Biochemist: An exposed β-strand offers backbone hydrogen bonds that water already satisfies, and its side chains mix greasy with polar. How does a minibinder compete for such a site on this C2 domain-containing protein from Hologalegina?

Target: MEARDKPKTLELTVLSAQDIHVNGEPVTTNVFVVVRAESATSHTTPLSTAVNGVHSWNEKFRVELSTYARSVSFEVKYQTASGVRDIGVARIAVSDFLGGSVPETSLQVLSYGLRDWNGLRCGVVNFSVRVVLEEETESGEHVVADGVVTGIPCWWNRGSDGGSV

Starting binder: GEPIRVAISTINDPVDEVEFRAADPDTKLKPIKDPDRFRAEIESKNAVVTVEARLYRDGKLVDTHIIIIELPN

Here is the predicted structure of the unmutated complex.
Amino acid sequence: MEARDKPKTLELTVLSAQDIHVNGEPVTTNVFVVVRAESATSHTTPLSTAVNGVHSWNEKFRVELSTYARSVSFEVKYQTASGVRDIGVARIAVSDFLGGSVPETSLQVLSYGLRDWNGLRCGVVNFSVRVVLEEETESGEHVVADGVVTGIPCWWNRGSDGGSV
Amino acid sequence: GEPIRVAISTINDPVDEVEFRAADPDTKLKPIKDPDRFRAEIESKNAVVTVEARLYRDGKLVDTHIIIIELPN
């Protein structure tokens, strides 16, 4: 298994989830998704309420994929009065969307079964992913469908903040 | 420009066939089968498409995934 030569930036959109349940009972409110790429950094969607059995977020993230990361995880959870509860996880091998016959800059929409702690299916999560080209990050101009750039620092291609030496 | 692809992972599911379907007549789905997953390319003039993926084991339907996709123009 080879490490990548350099890190990649993923444009990853958490689209939706369906059939979300715990112990056979639907979970219809306060559901959210935490995305991790084998890093301390995580990306978290807002809370959702199901419409016709579907939780929708359409939440786009720029996810850094380090040279050693081999998977991306989607942890699906819900908020209760007593705290956050786990529902299930989908763990996606990076080889599922990179390195195959599909160009890595092409947008792929992926659908994965969620598994709870006991390995039982507890829903489906849908997301999209592509690798962002260096020219999209190097130009310093960031075109984001969702509007204002707040999470992408310009230090990628301009002087760094506080570390100018 | 680039084709959008939809994929179903079967790594943790004993699924041997996936049928991709779209009811919209202006949408074409072209299946692509890889060793570890099932994919389809989407071609449509519509801004939003709904893809139904029917998952089979031994000729029996075991799951259905409904994916709503907003296509770029």
């Amino acid at each position: 298994m080879e490490a990548r030569d350099k890190p990649k930036t993923l444009e990853l959109t958490v689209l939706s989830a369906q059939d979300i349940h715990v112990n056979g009972e639907p979970v219809t409110t306060n559901v959210f998704v935490v995305v991790r790429a084998e890093s301390a950094t995580s990306h978290t969607t807002p809370l959702s309420t199901a419409v016709n059995g579907v939780h929708s977020w359409n939440e786009k993230f720029r996810v850094e994929l380090s040279t050693y990361a081999r998977s991306v995880s989607f942890e699906v959870k819900y908020q209760t009065a007593s705290g956050v509860r786990d529902i299930g996880v989908a763990r996606i091998a990076v080889s599922d969307f990179l390195g195959g016959s599909v160009p890595e800059t092409s947008l792929q929409v992926l659908s994965y079964g969620l598994r709870d702690w006991n390995g039982l299916r507890c829903g489906v999560v849908n997301f999209s992913v592509r690798v962002v080209l260096e020219e999209e990050t190097e130009s310093g101009e960031h075109v984001v469908a969702d509007g204002v750039v707040t999470g992408i620092p310009c230090w990628w291609n301009r002087g760094s903040d506080g570390g100018s030496v | 420009g680039e084709p959008i692809r939809v994929a179903i992972s079967t790594i943790n599911d004993p699924v041997d066939e996936v049928e991709f379907r779209a009811a919209d007549p202006d949408t074409k789905l072209k299946p692509i089968k890889d060793p570890d997953r099932f994919r389809a390319e989407i071609e449509s003039k519509n801004a939003v498409v709904t893809v139904e993926a029917r998952l089979y084991r031994d000729g029996k339907l075991v799951d259905t995934h409904i994916i709503i996709i907003e296509l770029p123009n």

Structural biologist: It begins by pairing its first strand with the target's Leu107–Ser111 stretch, while its sixth strand lies against target Gln18, Val124 and Asn126. All structures and binding effects here are computed, not measured. Each trial alters the parent, the best binder so far.

Biochemist: What does the replacement E41V do?

Structural biologist: The ranking hardly moves, so the parent stays. Neither glutamate nor valine at this fourth-strand position makes lasting contact with the target, although the pose shifts.

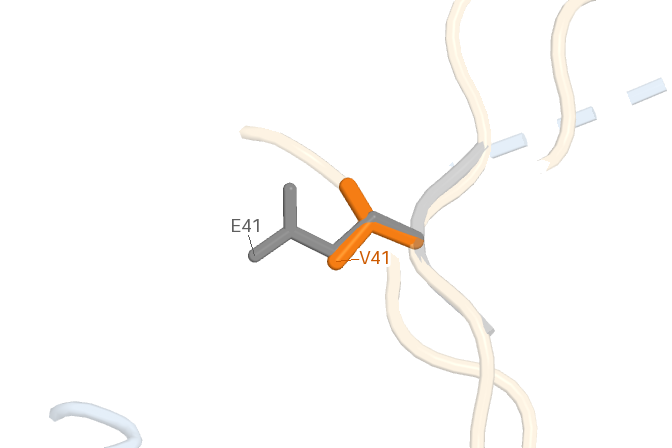
E41V, with no target residue near enough to draw; close-ups show old side chains in gray, new ones in orange and target residues in blue. Only one of the repeated predictions is pictured each time, with dashes for its possible hydrogen bonds; the text follows the consensus of the predictions, so the two can differ.

Biochemist: And R37K, in a loop?

Structural biologist: It ranks about level and is not kept. Lysine still rests against target Asp96 but lacks arginine's hydrogen bond to that residue's backbone, which seems dispensable.

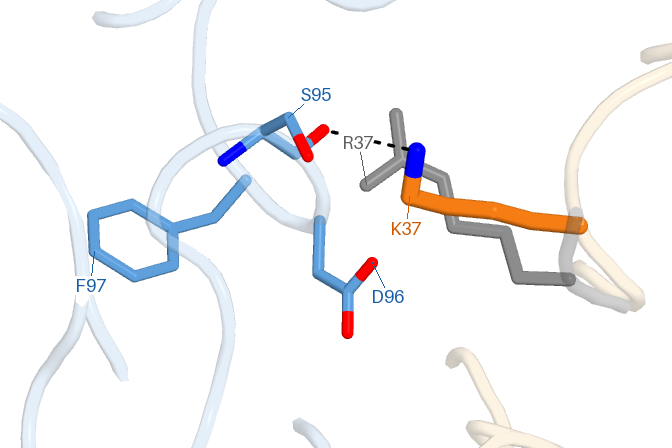
R37K beside target Ser95, Asp96 and Phe97.

Biochemist: R39L, on the fourth strand?

Structural biologist: Essentially no change, and the parent stands. Arginine hydrogen-bonds to target Ser101 and leans on Val102; leucine only grazes them, so those contacts apparently contribute little.

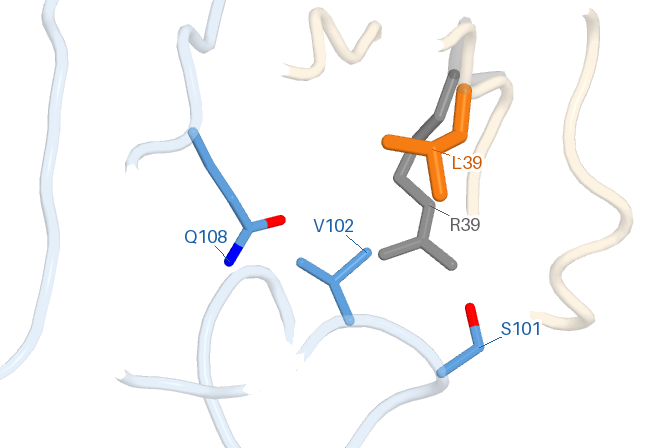
R39L with target Ser101, Val102 and Gln108.

Biochemist: What about H65T, on the sixth strand?

Structural biologist: It ranks worse and is dropped. Histidine hydrogen-bonds to target Ser111 and touches Val124. Threonine may be too short to do likewise, but its pose is too uncertain to say.

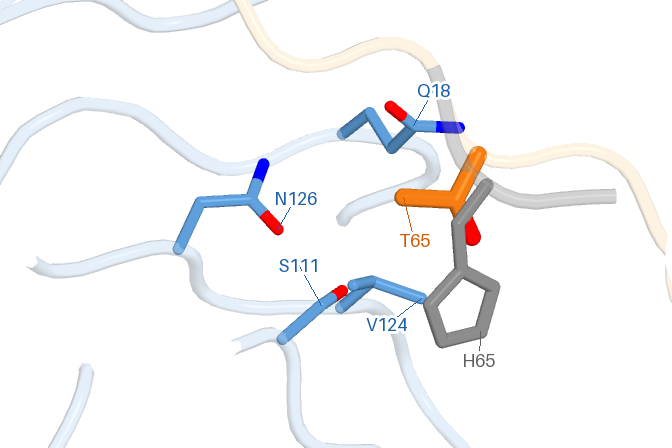
H65T with target Gln18, Ser111, Val124 and Asn126.

Biochemist: And H65R?

Structural biologist: The modelled interface improves greatly, making this the parent. Arginine hydrogen-bonds to both the side chain and backbone of target Ser111, and lies against Gln18 and Val124. Its reach and multiple donors probably outweigh repulsion from nearby target Arg121. Meanwhile, binder Asp13 switches its salt bridge from target Arg115 to Arg121.

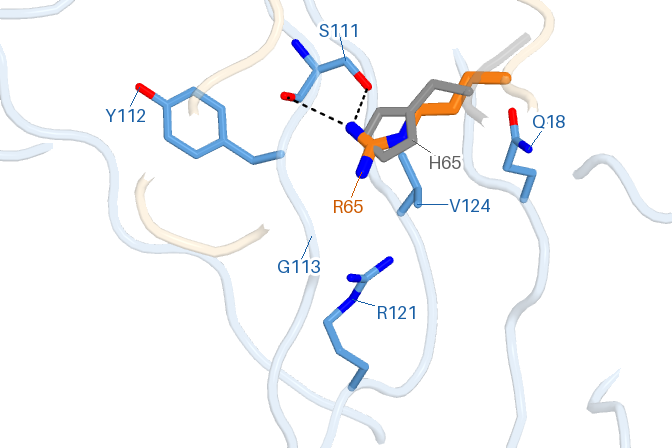
H65R among target Gln18, Ser111, Arg121 and Val124.

Biochemist: How does A7V+S9L+R65E fare?

Structural biologist: It ranks far lower and is discarded. Binder Glu65 forms a salt bridge with target Arg121 but gives up arginine's Ser111 bonds. The pose shifts, and first-strand positions 7 and 9 lose their backbone pairing. No single replacement can be blamed.

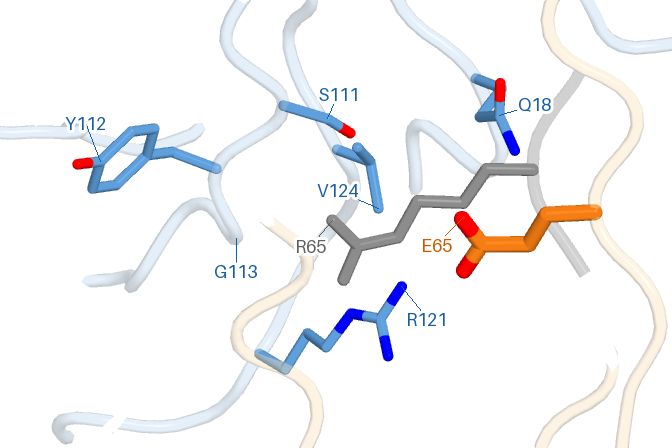
R65E with target Gln18, Ser111, Arg121 and Val124.

Biochemist: D13E, in the loop after the first strand?

Structural biologist: The ranking holds steady, as does the parent. Either acid reaches target Arg121, so the extra methylene seems immaterial.

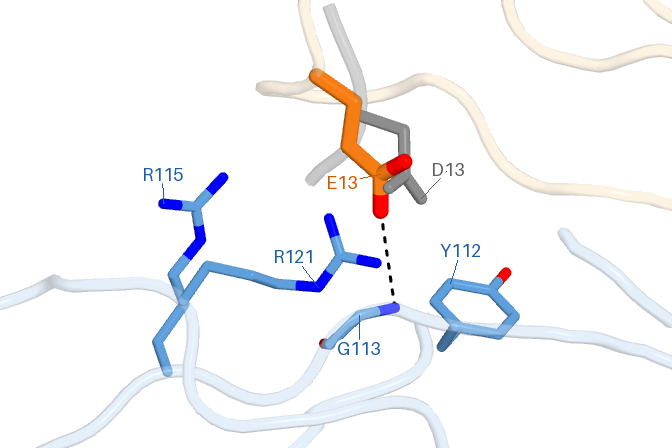
D13E near target Gly113, Arg115 and Arg121.

Biochemist: R5T, on the first strand?

Structural biologist: The modelled interaction gets weaker, so arginine stays. Threonine preserves the backbone bonds to target Leu107 and Val109 and the contact with Val102, leaving no local explanation. Farther off, binder Thr64 and Arg65 lose touch with target Gln18, which may matter.

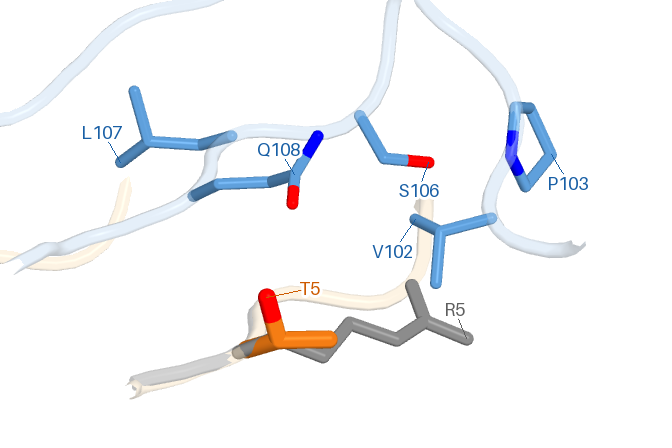
R5T beside target Val102, Leu107 and Gln108.

Biochemist: And I8H, along the same strand?

Structural biologist: It ranks lower and is set aside. Isoleucine only brushes target Ser111, and histidine only brushes Asp96. However, the binder moves, and its Ala7 and Ser9 lose their backbone bonds to target Ser111. Perhaps the β-branched isoleucine steadies the pairing strand.

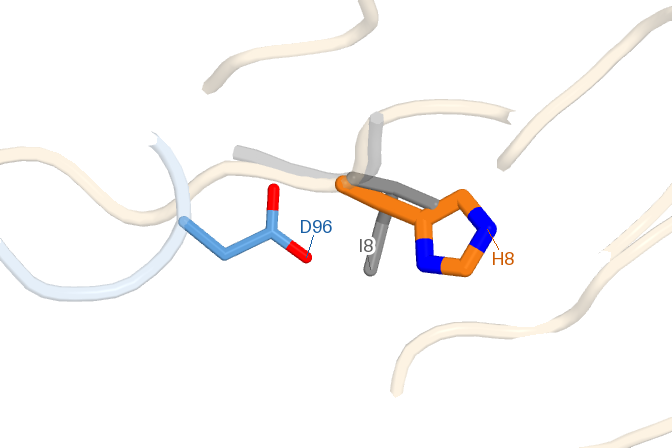
I8H near target Asp96.

Biochemist: What does E41V do in the present parent?

Structural biologist: It ranks far higher and becomes the parent. Where glutamate had no steady partner, valine meets target Trp155 and Trp156, a reasonable match for a hydrophobic side chain. The strand pairing also slides, with binder Ser9 now bonding to target Val109, so the gain may owe something to the new pose. This replacement was neutral before Arg65 arrived, so its effect depends on context.

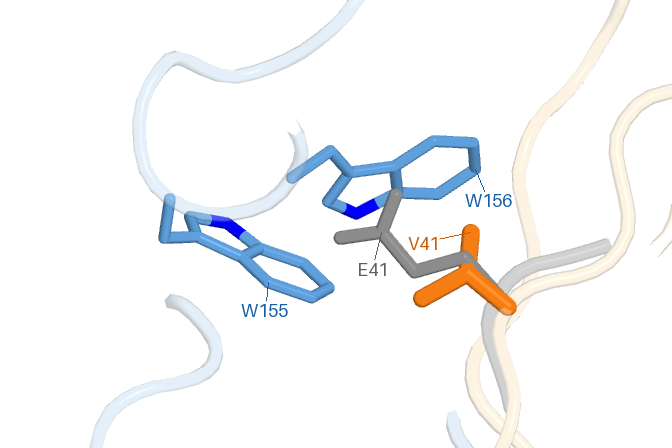
E41V with target Trp155 and Trp156.

Biochemist: Next, S9L+D13E+F38P?

Structural biologist: The modelled interface improves, and all three are carried forward. Binder Leu9 trades serine's backbone bonds for nonpolar contact with target Val109, and the pairing moves again, with binder Ile8 bonding to target Leu107. In the loops, Glu13 keeps the salt bridge to target Arg121, while position 38 has no regular contact before or after. The credit cannot be divided.

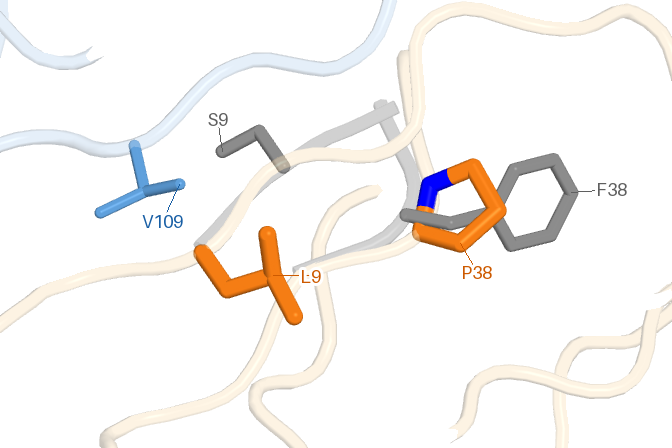
S9L and F38P, with target Val109.

Biochemist: I11T, on the first strand?

Structural biologist: It ranks much worse and is rejected. Both side chains merely skim target Ser111, so their contacts don't explain it. Neighbouring binder Thr10 loses contact with target Leu110, hinting that isoleucine helps position the strand.

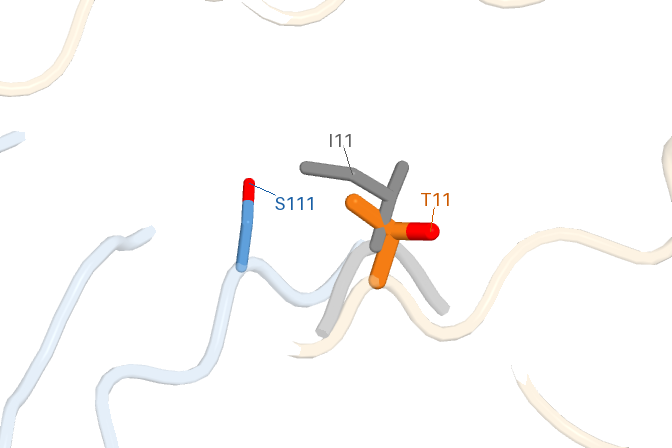
I11T near target Ser111.

Biochemist: What happens with L9F+N12M+R65Q?

Structural biologist: The modelled interface deteriorates sharply, so the parent remains. Binder Phe9 still meets target Val109, and loop residue Met12 adds contacts with target Asp96, Leu110 and Ser111. Gln65 keeps one hydrogen bond to target Ser111 but loses the bond to its backbone and the contact with Val124. That loss is a plausible cause, though three replacements and a shifted pose leave it unproven.

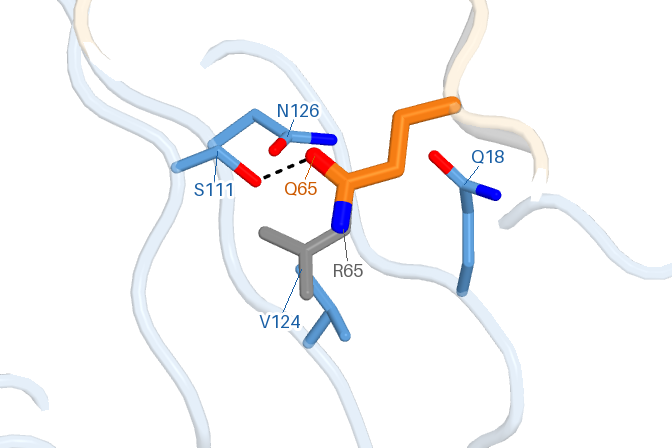
R65Q with target Gln18, Ser111, Val124 and Asn126.

Biochemist: And R65N alone?

Structural biologist: The modelled interaction gets weaker, and arginine is retained. Asparagine hydrogen-bonds to target Gln18 and Ser111 but misses Val124 and the Ser111 backbone. Polarity without reach seems insufficient.

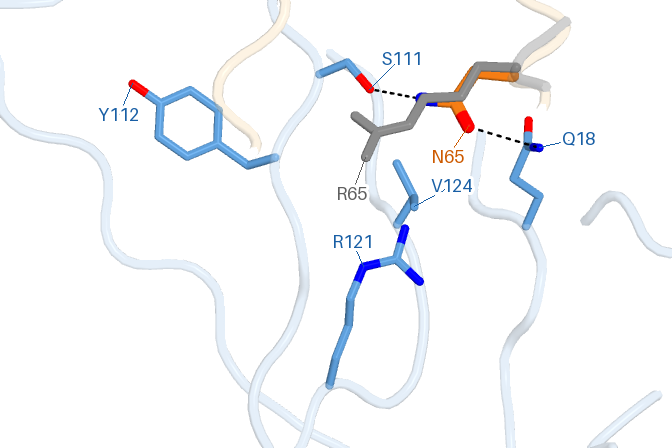
R65N among target Gln18, Ser111, Arg121 and Val124.

Biochemist: R37A?

Structural biologist: It ranks much the same, leaving the parent in place. Alanine gives up all contact with target Asp96, including a salt bridge. As with lysine, this suggests the loop contact counts for little, perhaps because water competes well for such charges.

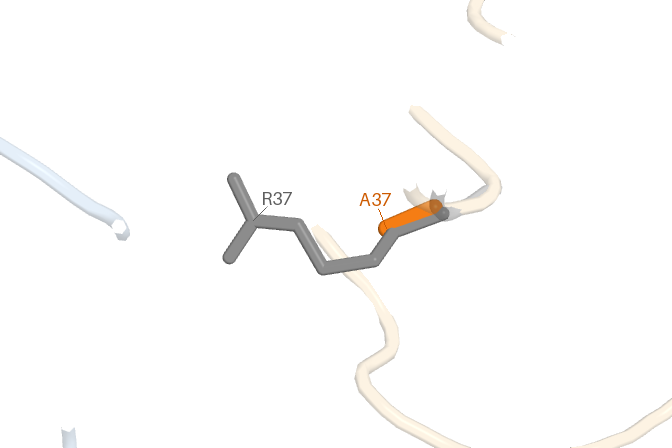
R37A, with no target residue close enough to show.

Biochemist: How about I11V+E13N+T64F?

Structural biologist: It ranks far worse and is not adopted. Binder Val11 skims target Ser111 as isoleucine does, and sixth-strand Phe64 preserves the backbone bond to target Gln18. Neutral Asn13 loses the salt bridge to target Arg121, although binder Asp63 gains one. That loss or the smaller residue 11 could matter, but neither is isolated.

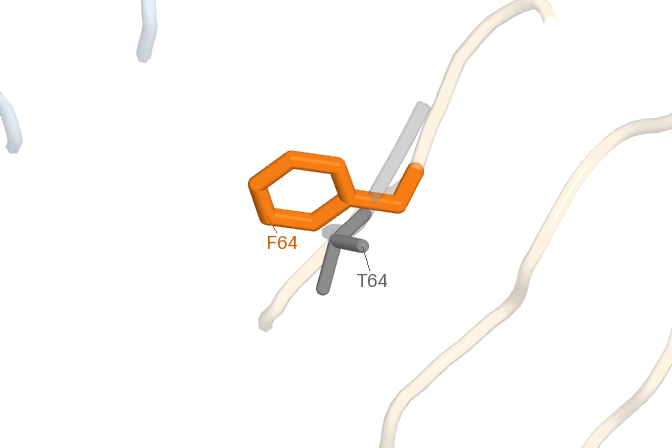
T64F, with no target residue within drawing range.

Biochemist: P72R, in the binder's tail?

Structural biologist: The ranking is about unchanged, so proline stays. Its contact with target Leu107 gives way to a salt bridge with target Glu11, but the arginine also sits against target Arg130. The gains and losses may cancel.

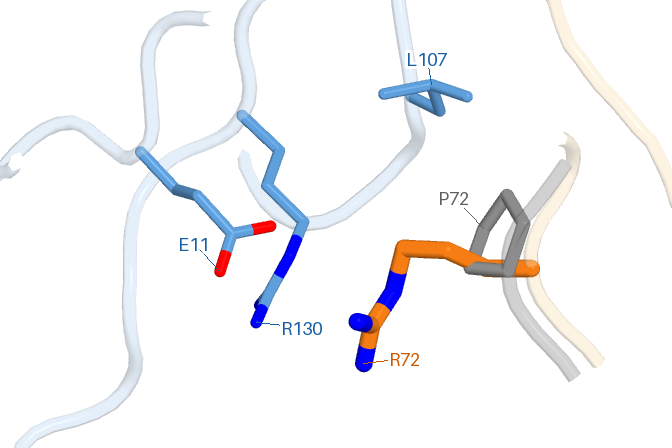
P72R with target Glu11, Leu107 and Arg130.

Biochemist: And I67T, on the sixth strand?

Structural biologist: The modelled interface deteriorates badly, and the parent is kept. Isoleucine presses against target Asn126, whereas threonine scarcely reaches it, Leu15 or Val109. The smaller, more polar side chain probably leaves this partly greasy patch underfilled.

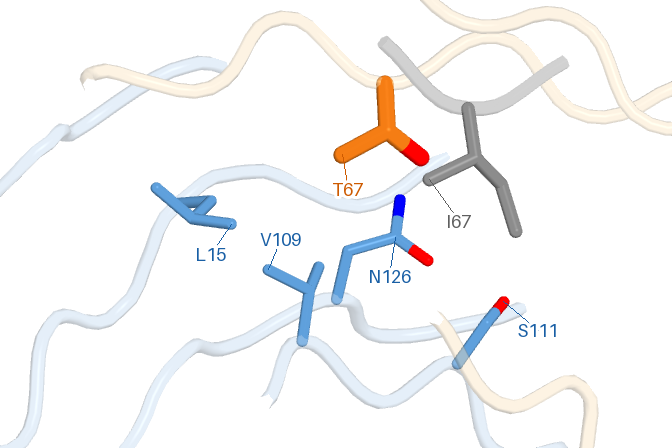
I67T with target Leu15, Val109, Ser111 and Asn126.

Biochemist: Which design comes out best overall?

Structural biologist: The one carrying S9L+D13E+F38P+E41V+H65R. It ranks far higher than the start, and its interface is predicted with confidence.

Final binder: GEPIRVAILTINEPVDEVEFRAADPDTKLKPIKDPDRPRAVIESKNAVVTVEARLYRDGKLVDTRIIIIELPN

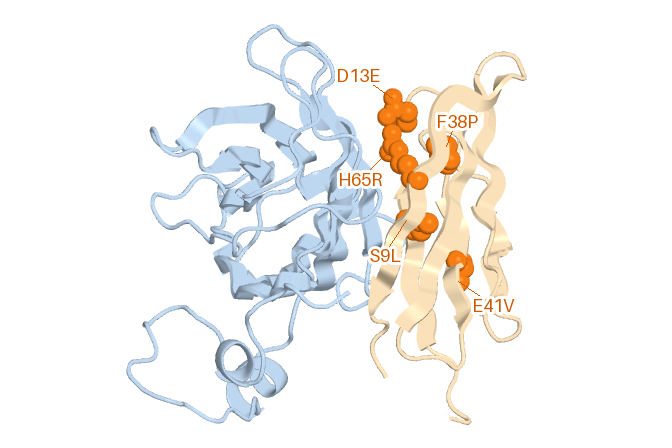
The final complex, with the target pale blue, the binder pale orange and side chains that differ from the start as orange spheres.

Biochemist: So what does this target want from a binder?

Structural biologist: The predictions favor a strand that pairs with target Leu107, Val109 and Ser111, here through the backbone of binder positions 8, 10 and 12. They favor a long hydrogen-bond donor at binder position 65, where arginine spans target Gln18, Ser111 and Val124, and a substantial hydrophobic side chain at 67. Binder Leu9 and Ile69 cover target Val109, and either acid at 13 can pair with target Arg121. Valine is favored at 41 once Arg65 is present, although its tryptophan contacts are absent from the final model. Binder positions 37, 39 and 72 tolerate the replacements tried. The predictions argue against short side chains at 65, against polar substitutes for the isoleucines at 8, 11 and 67, and against threonine at 5.